The target is geranylgeranylglyceryl phosphate synthase from Bacteroidota.

Target sequence: MAKTSIYDSLVQARASGQKQLAVLVDPDKAEGGQLSRLAALAEESKVDYFFVGGSLIVQDRLEECLQLLRSVSSIPRILFPGSAFQISDLADGLLFLSLISGRNAELLIGSHVIAAPYLKRSRLEVLPTGYMLVDGGAPTTVSYISNTFPIPADKDDIAACTAMAGEMLGLKMIFLDAGSGARQPVSTAMIEAVARSVDLPLIVGGGIRTPERALANVQAGADLIVVGNALETDPGLMRAMAQAIHSASRSEFASK

Starting minibinder sequence: SDDDDEEEFYRRQDEAMDQGKRQLRQVYEEVEDEEVFRELFQEIEREFYREARELIEEYFASQ

Backbone model:
């Protein structure tokens, strides 16, 4: 049977009201034994995706991480790249991030021109993603490196219009990101505003530290929650996060 | 028609990427300070993008 693409799976999940969890893995911070245990817990918890990426990753660390995840788990591995050097056929897909919340032309479309020949020849599923930084109450590495200002936390209309523009320009999903280490996640009001403004899978990450917040975010309209930083300090939280998120999923039979 | 020109273009693109990756590995092995590593990483990345862009321009100018 033909393998369902990651994009088709995300669209189908949104259409059927299924809520999903991605676990963010930073190859530079993960040791082999710890990574194997994390991957096994992710399988047990029914985590839906691994997002694999970091700001300052060398190829060997990335590929060691991808190989180990593949050896322990069948969960799809999606690259969350910080640079062109993070393209590897050992993953299943790649978030092709356009930083639409900012005015940095290189992060909007510039570096993509350079990456395109490599991606065109790769076997990766390329996922055109409208990447939107939202103010999470603390400076973030991505905000500093990108030299961009995040969308203010209470400007739901700006976030909604930015996402609408991304949809009209042909992006296939939206990613609202408060950033690693954020003190506050993206508000449920902003999630609601964006979710009702576009017909795209909506990814939300940054600062989500409790199952209750994860549940609130998917109830507000997020389709895929990304958690990394909280799991670095409390790996036992993974099952609770997954259970809370999945509990918000609609059953096709329950909607009769 | 020039399948050989296209193959050479991609070969040179791959060489530029491999060189960037080797430079990053060397810096990763030699530099302990995270801020210094970040600065060097960004410099290597900028040089890679400049070189890759030049290869694109050369190839299409020759067509």
């Amino acid at each position: 049977m033909a393998k369902t693409s990651i994009y088709d799976s995300l669209v189908q999940a949104r259409a059927s009201g299924q809520k999903q969890l991605a676990v963010l893995v930073d190859p530079d911070k993960a040791e082999g034994g710890q990574l194997s245990r994390l991957a096994a817990l992710a399988e047990e918890s029914k985590v839906d995706y691994f997002f694999v990426g970091g700001s300052l990753i060398v190829q060997d660390r990335l590929e060691e991480c991808l190989q180990l995840l593949r050896s322990v788990s069948s969960i799809p591995r999606i690259l969350f790249p910080g640079s062109a050097f993070q393209i590897s056929d050992l993953a299943d897909g790649l978030l092709f991030l356009s930083l639409i919340s900012g005015r940095n032309a290189e992060l909007l479309i510039g570096s993509h021109v350079i990456a395109a020949p490599y991606l065109k020849r790769s076997r990766l599923e390329v996922l055109p993603t409208g990447y939107m930084l939202v103010d999470g109450g603390a400076p973030t590495t991505v905000s500093y490196i990108s030299n961009t200002f995040p969308i203010p936390a209470d400007k739901d209309d700006i976030a909604a219009c930015t996402a609408m523009a991304g949809e009209m320009l042909g992006l296939k999903m939206i990613f609202l990101d408060a950033g690693s280490g954020a003190r506050q996640p993206v508000s449920t009001a902003m999630i609601e505003a964006v979710a009702r403004s576009v017909d795209l899978p909506l990814i939300v990450g940054g600062g989500i530290r409790t199952p209750e917040r994860a549940l609130a975010n998917v109830q507000a309209g997020a389709d895929l929650i990304v958690v990394g930083n909280a799991l670095e300090t409390d790996p036992g939280l993974m099952r609770a996060m997954a259970q809370a998120i999945h509990s918000a999923s609609r059953s096709e039979f329950a909607s009769k | 028609s020039d399948d050989d020109d296209e193959e050479e273009f991609y070969r040179r693109q791959d060489e530029a990427m491999d060189q960037g990756k080797r430079q990053l590995r060397q810096v990763y092995e030699e530099v302990e300070d995270e801020e210094v590593f970040r600065e060097l990483f960004q410099e290597i990345e900028r040089e890679f993008y400049r070189e890759a862009r030049e290869l694109i321009e050369e190839y299409f100018a020759s067509q």

Every structure here is predicted, and every binding outcome is inferred from those predictions rather than measured.

## Round 1: K21→R

K21, on the binder's first helix, lies against target Q59 and forms a hydrogen bond with it. If the binder is changed by K21→R, it is predicted to bind the target more strongly.

R21 still rests against target Q59, but it also reaches target F85 and hydrogen-bonds to the target backbone at F85 and I87. Arginine's flat guanidinium group can donate hydrogen bonds over a wider span than lysine's amine, which probably suits this loop. The variant becomes the incumbent, the best design so far, on which the next change is made.

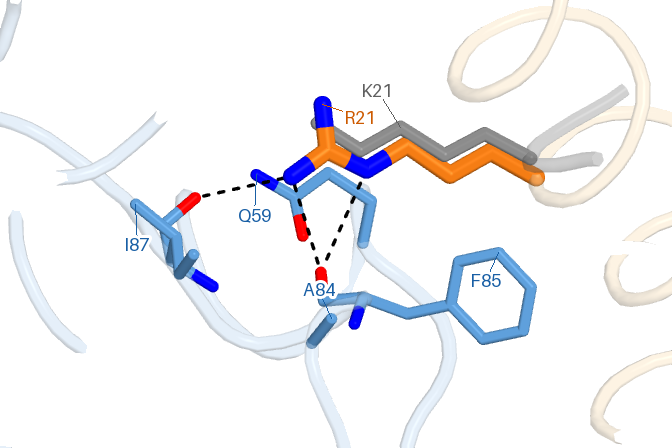
K21→R, with the old side chain in gray, the new one in orange, and target Q59, A84, F85 and I87 in blue. The close-ups each come from a single predicted structure, whose polar contacts are dashed; the description keeps to bonds found in a majority of the models.

## Round 2: Y28→R

Further along the first helix, binder Y28 hydrogen-bonds to target D28 and R61. In the predictions, the Y28→R change seems to help.

R28 only grazes target D28, L56 and V58, and the tyrosine's hydrogen bonds are gone, so the direct contacts do not explain the gain. Attraction between the new positive charge and target D28 is one possibility. R28 joins R21 in the incumbent.

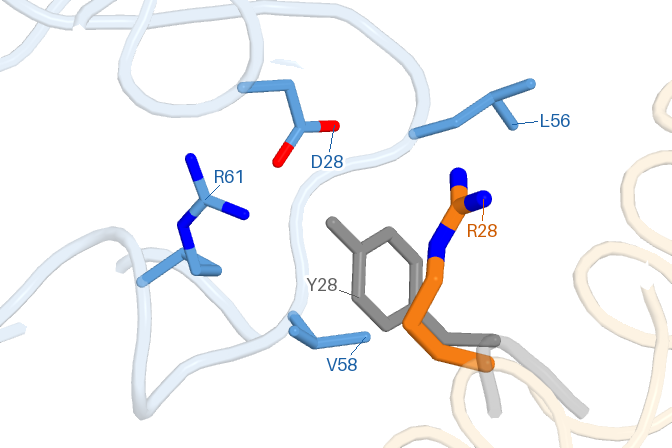
Y28→R beside target D28, L56, V58 and R61.

## Round 3: Y49→Q

Y49, on the binder's second helix, hydrogen-bonds to the backbone of target A84 and sits against target A84, S111 and I114. The Y49→Q mutant is expected to bind the target about as well as the incumbent does.

Q49 keeps only the contact with target I114, while binder I44 gains one with target F85. Either the tyrosine's extra interactions contribute little, or the new packing offsets their loss. The incumbent keeps Y49.

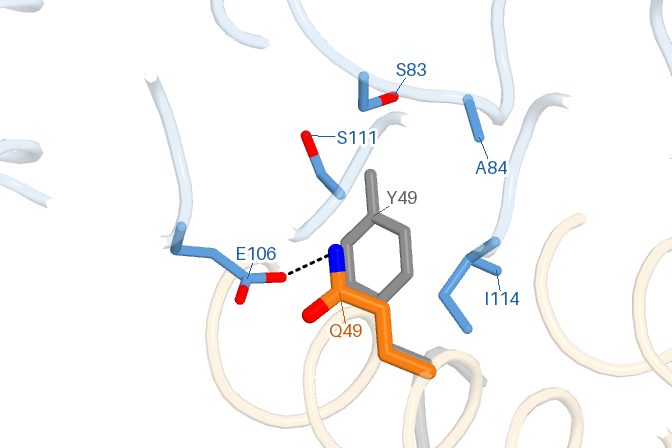
Y49→Q with target S83, A84, E106, S111 and I114.

## Round 4: E34→R

Binder E34, in the second helix, has no consistent contact with the target. The predicted effect of E34→R on binding is essentially neutral.

R34 just brushes target L56. Reversing the charge is a large chemical change, but a leucine offers no charged partner, which may be why so little follows. The change is not carried forward.

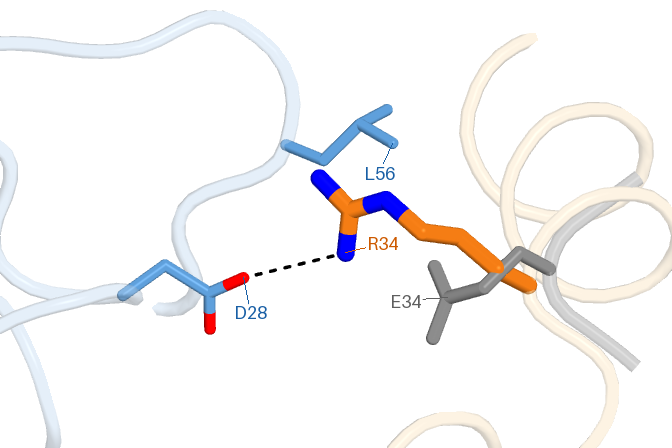
E34→R near target D28 and L56.

## Round 5: D14→N + R25→I + F37→I

In the binder's first helix, D14 forms a salt bridge with target R121, and R25 leans on target D60 and forms another. In the second helix, F37 contacts target L56. For the D14→N + R25→I + F37→I variant, predicted affinity stays about level with the incumbent's.

Both salt bridges disappear. N14 only skims target Y118, I25 settles against target V58, and I37 still meets target L56. Elsewhere, binder R28 hydrogen-bonds to the backbone of target L56, binder E34 touches that leucine, and binder R38 hydrogen-bonds to target S55. Gains along this loop may balance the lost charge pairs, though the individual effects cannot be separated. None of the changes is kept.

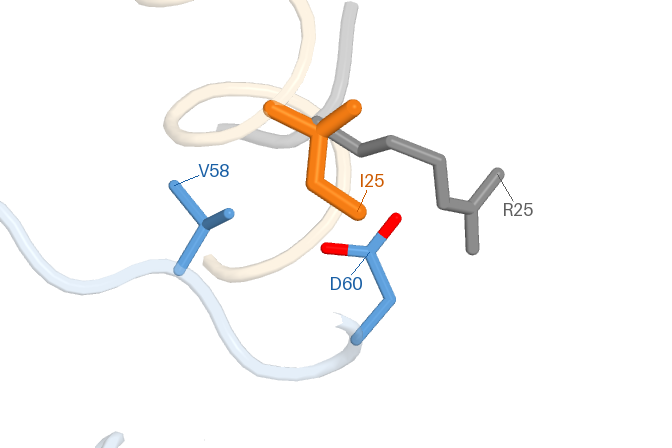
R25→I with target V58 and D60.

## Round 6: E45→S

Binder E45, in the second helix, lies against target F85. If the binder is changed by E45→S, it is predicted to bind about as strongly as the incumbent.

The short serine hardly reaches target F85, and binder R21 gains a hydrogen bond to target Q59. Several other binder side chains surround that phenylalanine, so the glutamate's share is probably modest. E45 stays.

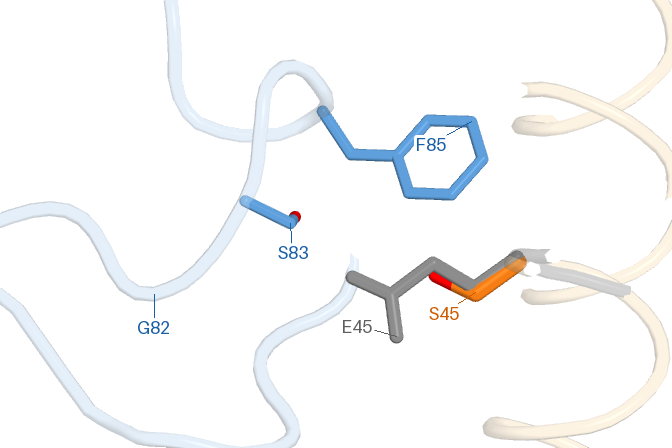
E45→S alongside target G82, S83 and F85.

## Round 7: Y10→W

Y10, early in the binder's first helix, rests against target R121. The Y10→W change seems to hurt predicted binding.

W10 touches more of the target, spanning P117, Y118 and R121. Meanwhile, binder Q13 gains a hydrogen bond to target Y118 but loses its packing against that residue. The bulky indole may disturb its neighbor's fit, in which case a broader contact at one position has a price at another. The incumbent retains Y10.

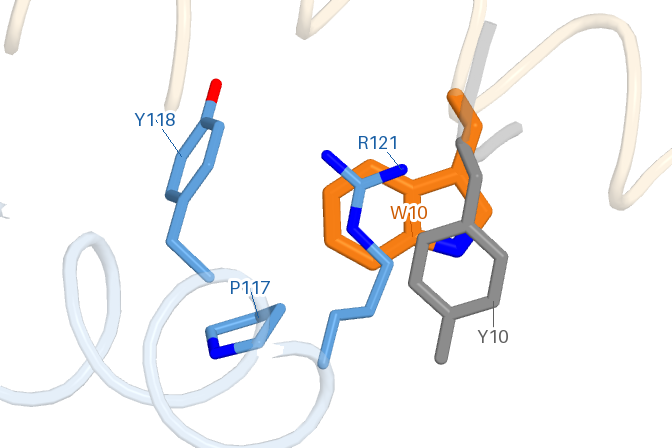
Y10→W with target P117, Y118 and R121.

## Round 8: D14→T

Binder D14, one turn along from Y10, makes the salt bridge with target R121. The D14→T mutant is expected to bind the target less avidly than the incumbent.

T14 hydrogen-bonds to target R121 but has no charge to pair with it. Binder Q13 and R21 gain hydrogen bonds to target Y118 and Q59, respectively, without making up the difference. The lost salt bridge is the likely cause. D14→N also removes it in round 5 with no net penalty, but there the accompanying changes may compensate. D14 is kept.

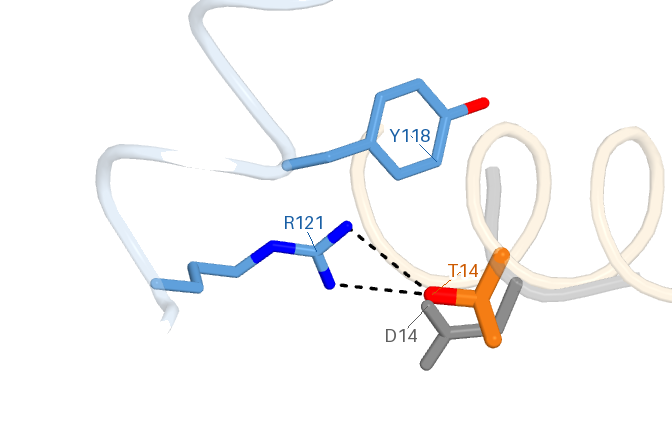
D14→T next to target Y118 and R121.

## Round 9: Y10→E + R21→Y + R28→K

All three positions lie on the binder's first helix. Y10 contacts target R121, R21 touches target Q59 and F85 and bonds to the backbone of F85 and I87, and R28 grazes target D28, L56 and V58. The predicted effect of Y10→E + R21→Y + R28→K on binding is unfavorable.

E10 stays against target R121, K28 forms a salt bridge with target D28, and binder Q13 gains a hydrogen bond to target R121. Y21 still touches target Q59 and F85 but loses the backbone hydrogen bonds. Given round 1, that loss is a plausible cause, although this round does not isolate it. The incumbent stands.

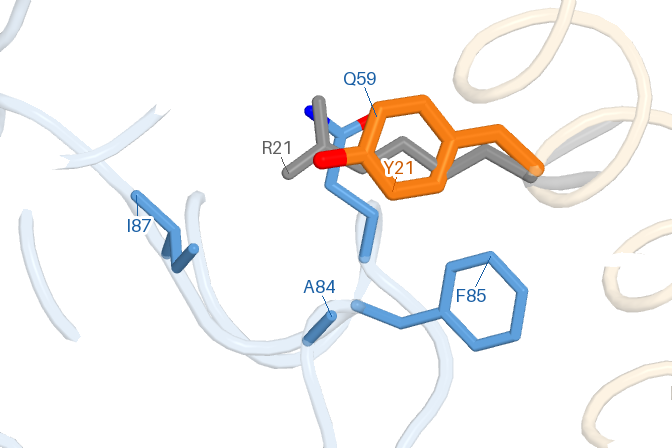
R21→Y with target Q59, A84, F85 and I87.

## Round 10: F48→L

F48, on the binder's second helix, nestles against target F85, I114 and Y118, linking a loop of the target to a helical surface. For the F48→L variant, predicted affinity falls far below the incumbent's.

L48 reaches only target F85, and binder I56 also loses contact with target I114. Binder F41 now meets target F85, and binder Q13 and R21 gain hydrogen bonds to target Y118 and Q59, but these do not rescue the design. Leucine is hydrophobic too, so the site probably needs the reach and flat face of the aromatic ring. F48 remains.

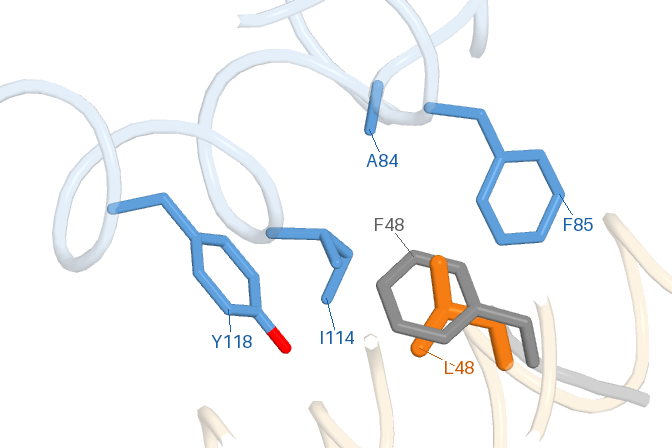
F48→L among target A84, F85, I114 and Y118.

## Round 11: F41→M

Binder F41, two turns before F48, sits against target L56. The F41→M change seems to do little to predicted binding.

M41 preserves that contact, while binder E34, R38 and I44 pick up contacts with target L56, I145 and F85, respectively. A long, flexible hydrophobic side chain can apparently stand in for the ring here. With no clear gain, the incumbent keeps F41.

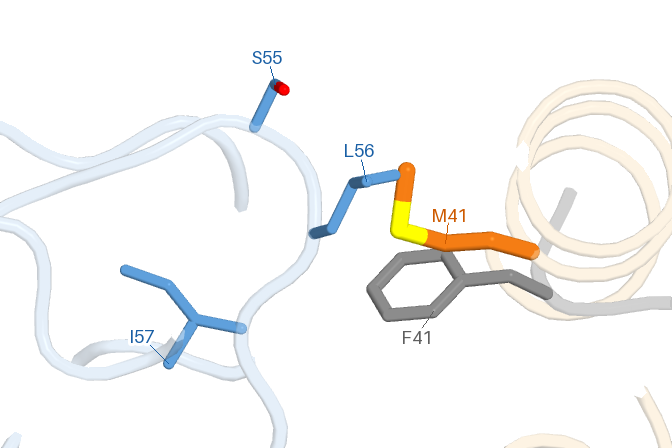
F41→M beside target S55, L56 and I57.

## Round 12: G20→R + L24→I + F41→I

On the binder's first helix, G20 lightly touches target F85 and L24 presses against it. On the second, F41 contacts target L56. If the binder is changed by G20→R + L24→I + F41→I, it is predicted to bind far less strongly than the incumbent.

The binder shifts on the target. R20 only brushes target S83 and F85, I24 trades target F85 for a glancing contact with V58, and I41 has no lasting contact. Binder R21 loses its packing and backbone hydrogen bond at target F85, and binder E45 loses that residue too. A large side chain replacing glycine may crowd the site, or the β-branched isoleucines may fit poorly, but no single change can be blamed. All three are dropped.

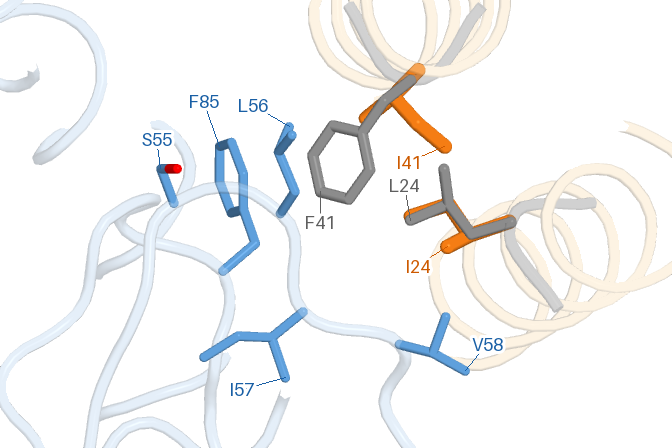
F41→I + L24→I with target S55, L56, I57, V58 and F85.

## Round 13: Q13→L + E34→R + F37→W

Binder Q13, in the first helix, lies against target Y118 and makes a backbone hydrogen bond to it. In the second helix, E34 has no consistent partner and F37 touches target L56. The Q13→L + E34→R + F37→W mutant is expected to bind the target more avidly than the incumbent.

L13 keeps the backbone hydrogen bond and covers target P117 as well as Y118. R34 forms a salt bridge with target D28, and W37 maintains the contact with target L56. Binder I44 and E45 gain contacts with target F85 and S83, respectively.

Leucine plausibly suits the nonpolar faces of proline and tyrosine better than glutamine does. E34→R alone is neutral in round 4, so any benefit from it likely depends on its companions. The credit belongs to the set, and all three changes enter the incumbent.

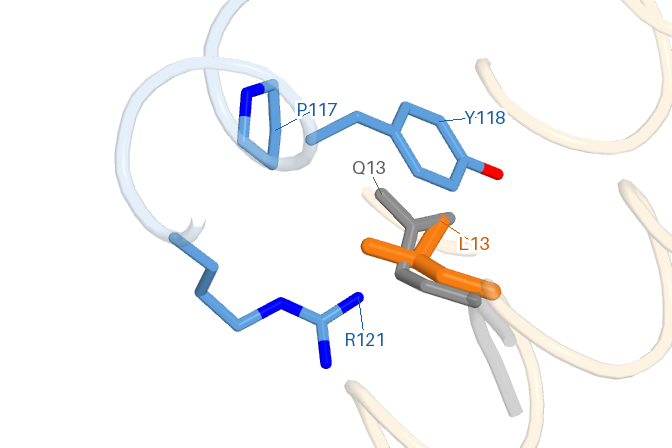
Q13→L with target P117, Y118 and R121.

## Round 14: Y49→Q

In the updated incumbent, binder Y49 still bonds to the backbone of target A84 and touches target A84, S111 and I114. The predicted effect of Y49→Q on binding is about neutral.

Q49 contacts target S111 and I114 but gives up A84. The agreement with round 3 suggests that the tyrosine's hydrogen bond is dispensable in both backgrounds. The change is not adopted.

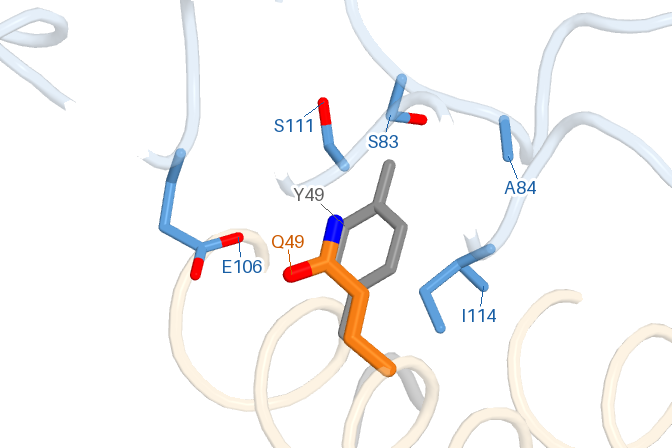
Y49→Q near target S83, A84, E106, S111 and I114.

## Round 15: D3→E

D3, near the binder's N-terminus, makes no regular contact with the target. For the D3→E variant, predicted affinity stays about level with the incumbent's.

E3 likewise finds no partner. A change that preserves charge away from the interface probably has little to act on, and D3 stays.

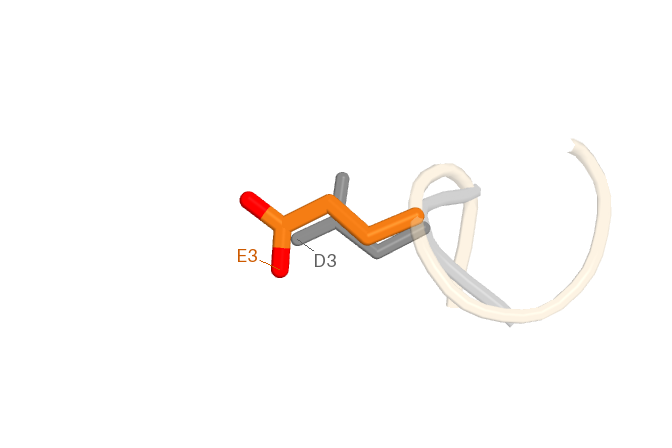
D3→E, with no target residue close enough to be drawn.

## The final design

The best design overall is the incumbent from round 13, carrying Q13→L + K21→R + Y28→R + E34→R + F37→W. It is predicted to bind far better than the starting design, and its interface is modelled with confidence.

Final sequence: SDDDDEEEFYRRLDEAMDQGRRQLRQVREEVEDREVWRELFQEIEREFYREARELIEEYFASQ

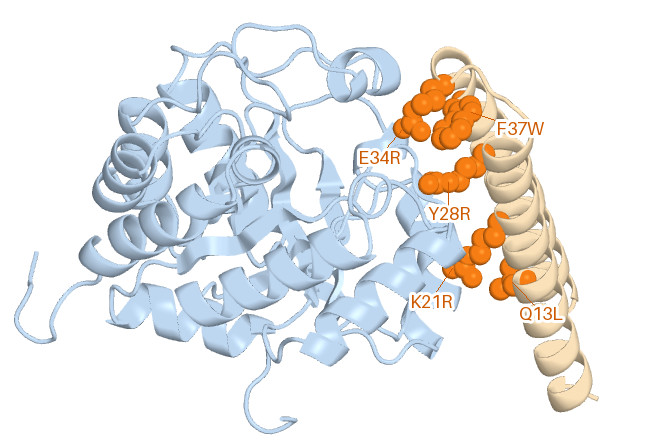
The final complex, with the target in pale blue, the binder in pale orange, and the side chains that differ from the start as orange spheres.

## What this target wants

The predictions favor a binder that covers target F85, I114 and Y118 with hydrophobic side chains. Binder F48 is the clearest anchor, since leucine there carries a large penalty, and binder M17, L24, I44 and I56 share the same surface. Nearby, the favored design places L13 and Y10 against target P117 and pairs an acidic D14 with target R121.

Arginine is favored at binder position 21, where it reaches the target backbone at F85 and I87, and at position 28. In the final model, binder R28 and R34 both form salt bridges with target D28, although R28 also lies near the like charge of target R61. Target L56 is covered by large hydrophobic side chains at binder positions 37 and 41, with methionine tolerated at 41. Binder positions 3, 45 and 49 accept the replacements tried.

The predictions argue against shrinking binder F48, enlarging Y10 to tryptophan, or removing D14's charge without compensation. They also disfavor the combinations Y10→E + R21→Y + R28→K and, much more strongly, G20→R + L24→I + F41→I, both of which give up the backbone hydrogen bond at target F85.